Client: My target is an MSP domain-containing protein from Rhabditomorpha. Which surface does my 81-residue minibinder cover?

Target: MGVELSMNPSRCDIGVAGGTKKYKLINHCDRMLAYKIIINPGSNYSVPENQLYGLIQIGYTAEIDITRKAGKPRPDKMIIQYASVGQDARDPKQSFTTGKPVGEITGETTVKLIAAE

Starting binder: QSPEELKRLAAEYMARYREQGLPFPSLVGLRVMARYYGAKYGRRAGRKAWRLVEKVRAAIQTDEEKAERYAEELEAMVESA

Consultant: It covers several strands and their adjoining loops, including the target's N-terminus, I26 to D30, and I58 to T61. The binder's first helix lies along that last stretch, its second meets target H28 to D30, and its third reaches the N-terminus. All structures and effects here come from computational prediction of the interface, not from measurement. Each variant is compared with the template, the best design so far.

Client: What does Q20R/F24D do, in helix 1 and the following loop?

Consultant: Predicted affinity is about the same. Arginine keeps glutamine's hydrogen bond to the target G59 backbone but loses those to T61, while aspartate gives up phenylalanine's packing against target N8 and I26. New contacts elsewhere may compensate.

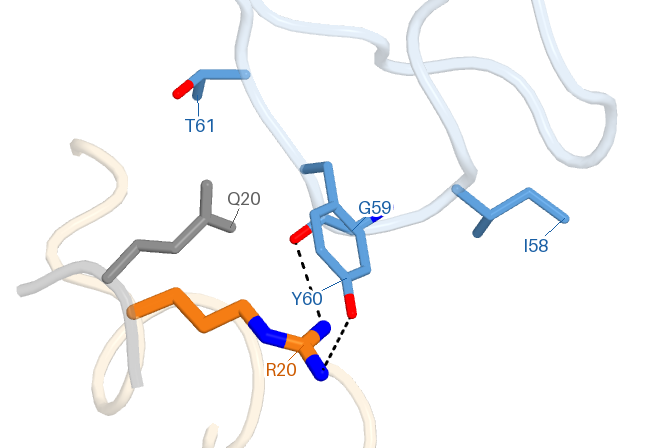
Q20R is shown beside target I58 to T61, with the old side chain gray, the new one orange and target residues blue. Throughout, dashed lines are the polar contacts of just the one model drawn; the description keeps to bonds found in a majority of the models.

Client: And Y13F, in helix 1?

Consultant: It performs on a par with the template in silico. The ring still rests against target I58 and adds G59, suggesting that the hydroxyl is dispensable.

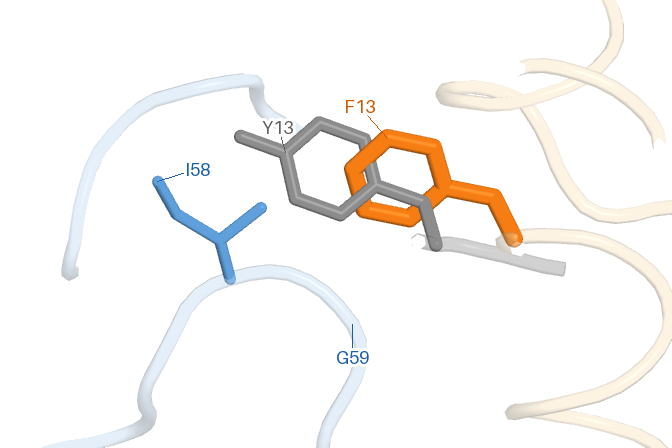
Y13F is shown with target I58 and G59.

Client: What about Q20N?

Consultant: Predicted binding is essentially unchanged. The shorter amide loses the hydrogen bonds to target G59 and T61 and only grazes K24. New bonds from other binder residues to the backbone of target H28 and M7 may offset that.

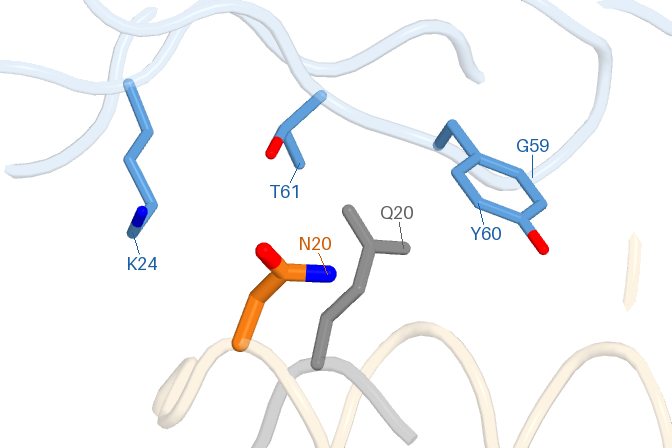
Q20N appears with target K24, G59, Y60 and T61.

Client: How does Y13V fare?

Consultant: It underperforms in silico. No reliable binding arrangement emerges, so I can only infer that valine is too short to replace the ring against target I58.

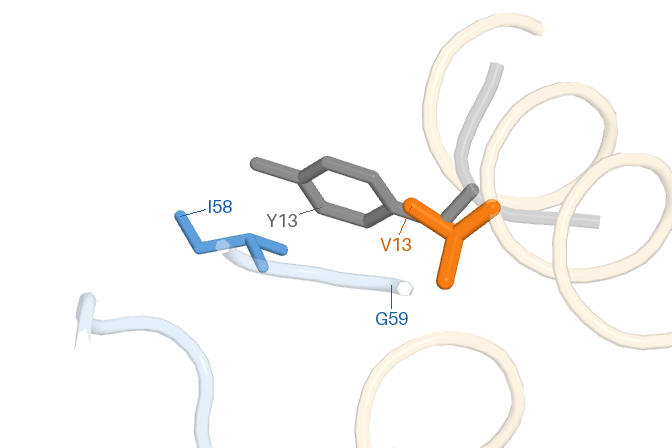
Y13V is drawn beside target I58 and G59.

Client: And L27H/V28W, in helix 2?

Consultant: Predicted affinity is lower. In the template, leucine lies against target H28, and valine against C29, D30 and I58. A polar ring and a bulky indole may fit poorly there, but the variant's placement is uncertain and neither mutation can be singled out.

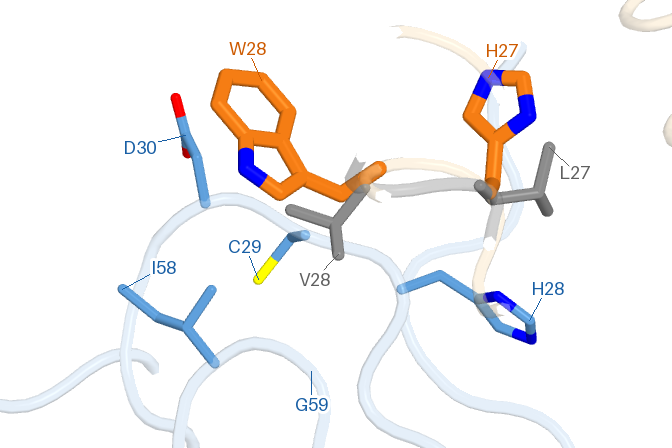
L27H/V28W is shown with target H28 to D30, I58 and G59.

Client: What about the charge reversals R35E/E79K, in helices 2 and 4?

Consultant: They leave predicted affinity about level. Binder R35 only brushes target D30, E79 makes no lasting contact, and neither replacement engages the target. The starting design remains the template.

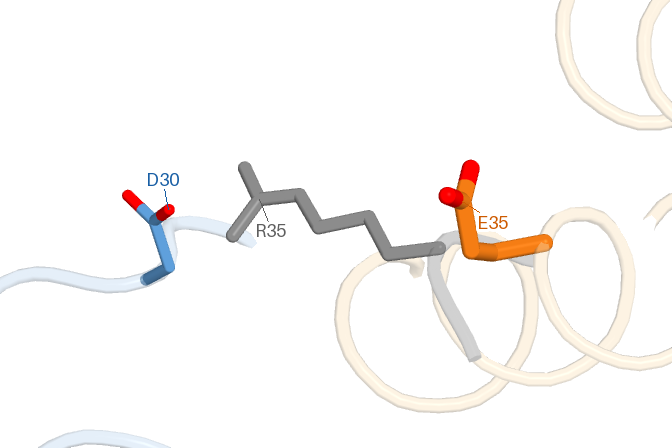
R35E appears with target D30.

Client: What happens with Y13F/S26A, which includes the loop before helix 2?

Consultant: Predicted affinity is far higher, and this becomes the template. Serine had no stable contact, whereas alanine's methyl sits against target H28; binder F13 still meets target I58. Binder L27 and V28 gain hydrogen bonds from their backbones to target H28, although some contacts with G59 and N8 disappear. Since Y13F alone is neutral, S26A probably drives the gain, perhaps with help from F13, by seating the start of helix 2.

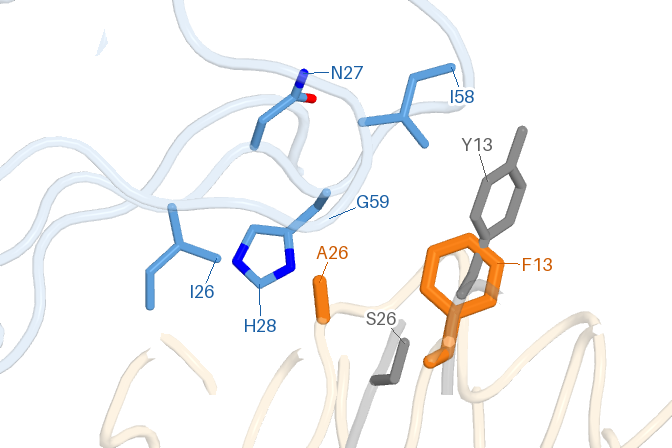
Y13F/S26A is drawn with target I26 to H28, I58 and G59.

Client: And I60H, in helix 3?

Consultant: It is predicted to impair binding severely. Isoleucine touches both V3 and H28 of the target. Histidine keeps the H28 contact and adds a hydrogen bond there, but loses V3, suggesting that the nonpolar bridge is worth more.

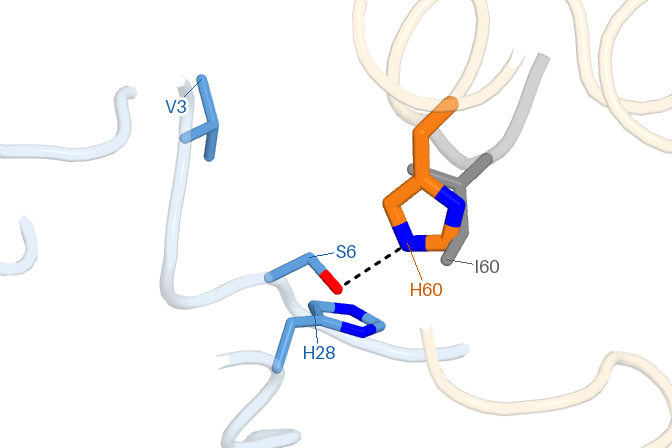
I60H is shown with target V3, S6 and H28.

Client: How about V28L?

Consultant: This variant underperforms by a wide margin in silico. The backbone bond to target H28 survives, but packing against H28 and I58 goes, and binder F13 also loses target I58. Leucine is hydrophobic too, so its longer shape is the likely problem.

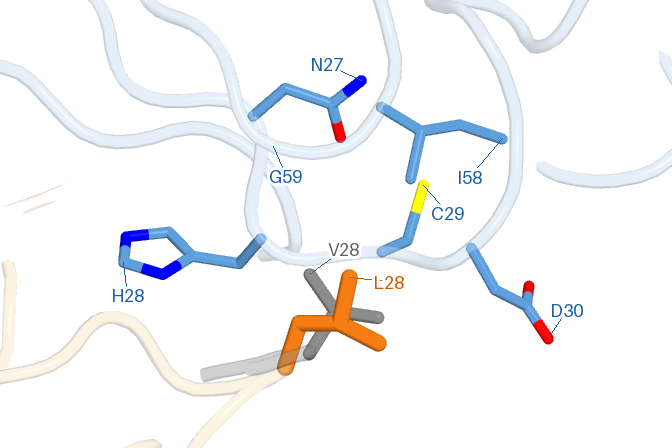
V28L appears among target N27 to D30, I58 and G59.

Client: What does P23N do, in the loop after helix 1?

Consultant: Predicted affinity is much lower, with no dependable model of the complex. Proline only skims target N8, so contacts don't explain this. Its rigid ring may hold the loop in shape.

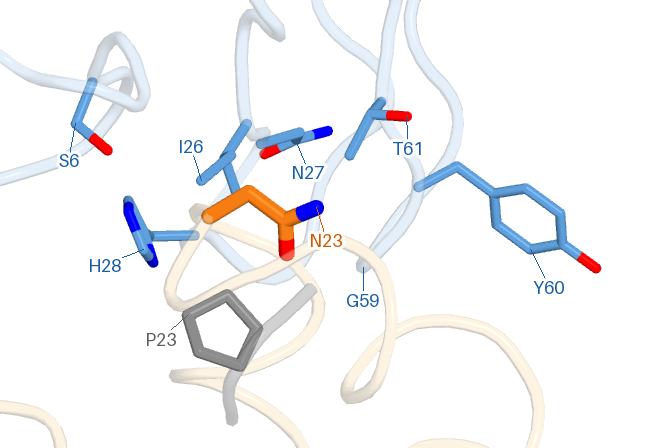
P23N is overlaid on the template's pose, with target S6, I26 to H28 and G59 to T61.

Client: And Q20F/V28H?

Consultant: The pair is predicted to impair binding. Phenylalanine keeps contact with target Y60, but the hydrogen bonds to K24 and T61 vanish. The new histidine retains most of valine's contacts, except the packing against target H28. Binder R16 also loses its bond to target I58. Either mutation could be responsible.

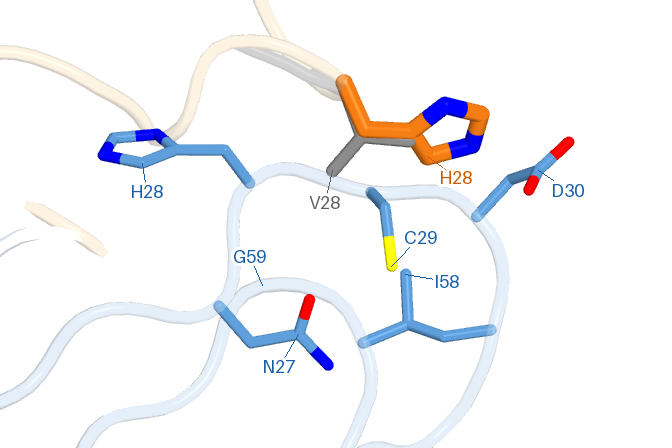
V28H is drawn with target N27 to D30, I58 and G59.

Client: What about F13V/L22V, in helix 1 and the following loop?

Consultant: It underperforms heavily in silico. Binder position 13 lets go of target I58, as does binder V28, while position 22 keeps target I26 but loses T61. Both valines seem to lack reach, though their effects aren't separated here.

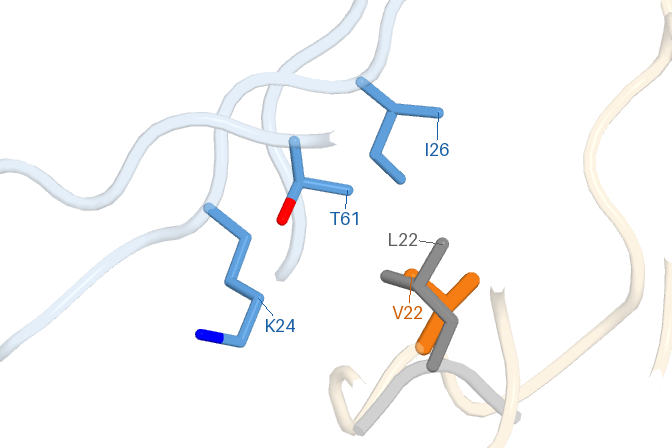
L22V is shown with target K24, I26 and T61.

Client: How does R16M, in helix 1, compare?

Consultant: Predicted affinity is far lower. Methionine still lies against target G59 and Y60, but cannot donate arginine's hydrogen bond to the I58 backbone. That bond is the only contact lost, so it probably matters greatly.

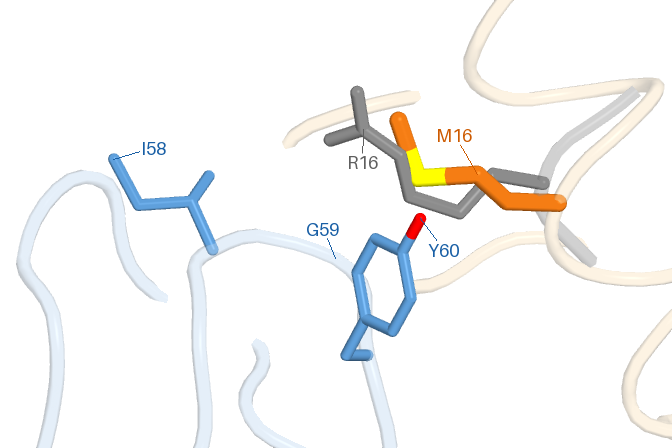
R16M appears beside target I58, G59 and Y60.

Client: And V28A?

Consultant: It is predicted to impair binding sharply. Alanine keeps the backbone bond to target H28 but loses all packing against H28, C29, D30 and I58. A lone methyl apparently leaves this niche underfilled.

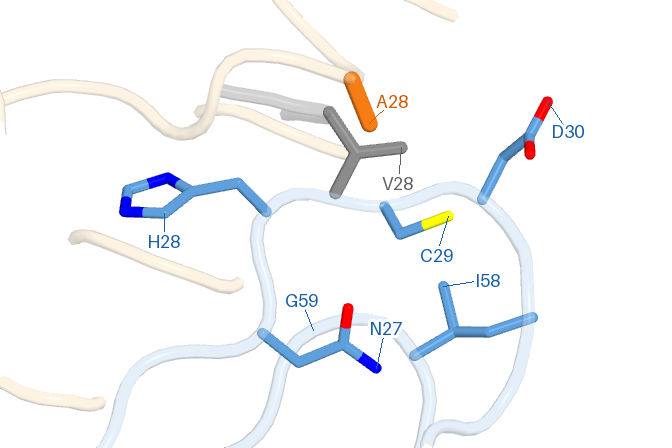
V28A is shown among target N27 to D30, I58 and G59.

Client: What does E72R do, in helix 4?

Consultant: It outperforms the template in silico and is carried forward. Neither glutamate nor arginine touches the target consistently, so contacts offer no explanation. An effect on overall charge or on the binder's fold is possible.

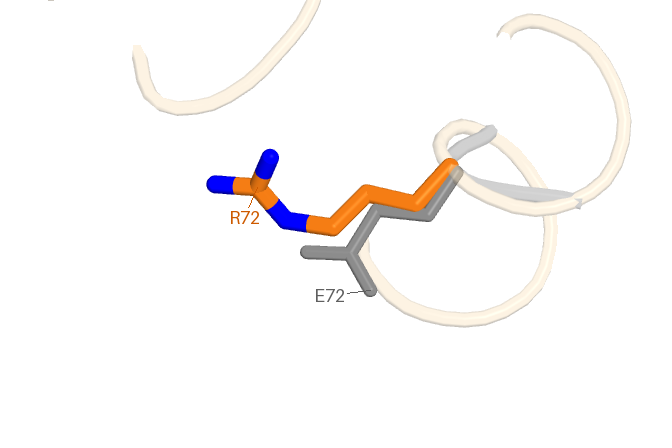
E72R is shown with no target residue close enough to draw.

Client: And A26V?

Consultant: Predicted affinity is much lower. Valine keeps target H28 and adds I26, and binder Y17 gains contacts, but binder V28 and R57 lose target I58 and V3, respectively. The branched side chain may push the binder into a poorer fit.

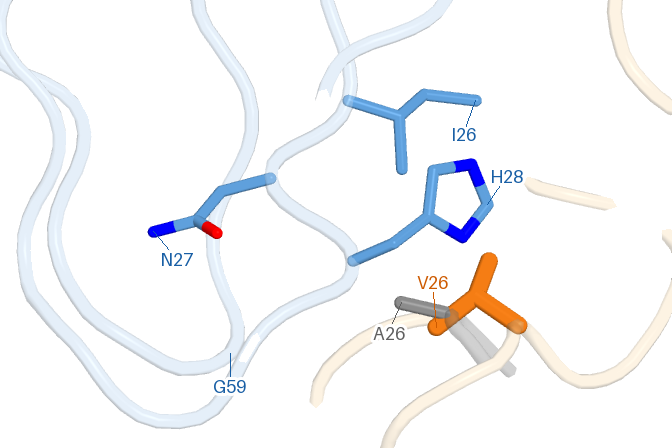
A26V appears with target I26 to H28 and G59.

Client: Which design comes out best overall?

Consultant: The one carrying Y13F/S26A/E72R, with far higher predicted affinity than the start and a confidently modelled interface.

Final binder: QSPEELKRLAAEFMARYREQGLPFPALVGLRVMARYYGAKYGRRAGRKAWRLVEKVRAAIQTDEEKAERYARELEAMVESA

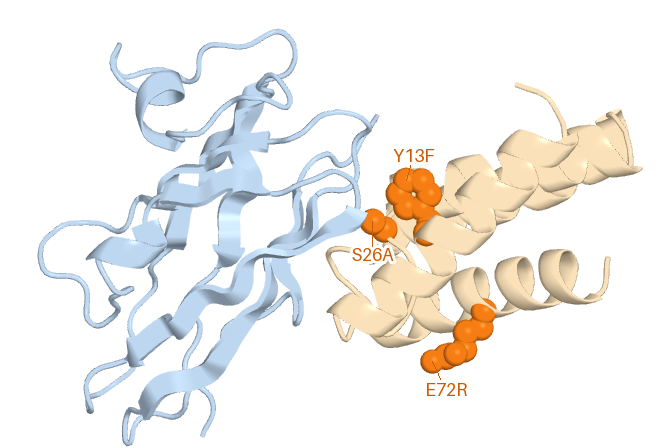
The whole final complex is shown with the target pale blue, the binder pale orange and the side chains of Y13F/S26A/E72R as orange spheres.

Client: So what does this target want from a binder?

Consultant: The predictions favor a close nonpolar fit around target H28: a small alanine at binder position 26, leucine at 27, valine at 28 and isoleucine at 60, with backbone hydrogen bonds from 27 and 28. Along target I58 to T61, they favor an aromatic ring at binder position 13 and a hydrogen-bonding arginine at 16, supported by L22 and Q20, although position 20 accepts other polar residues in the starting design. Binder R57, Q61 and E64 cover the target's N-terminal segment, while P23 and R72 seem to help indirectly.

They disfavor enlarging binder position 26 to valine, making 28 larger or smaller, trading the ring at 13 for valine, removing the donor at 16, replacing the proline at 23 with asparagine, or putting histidine at 60.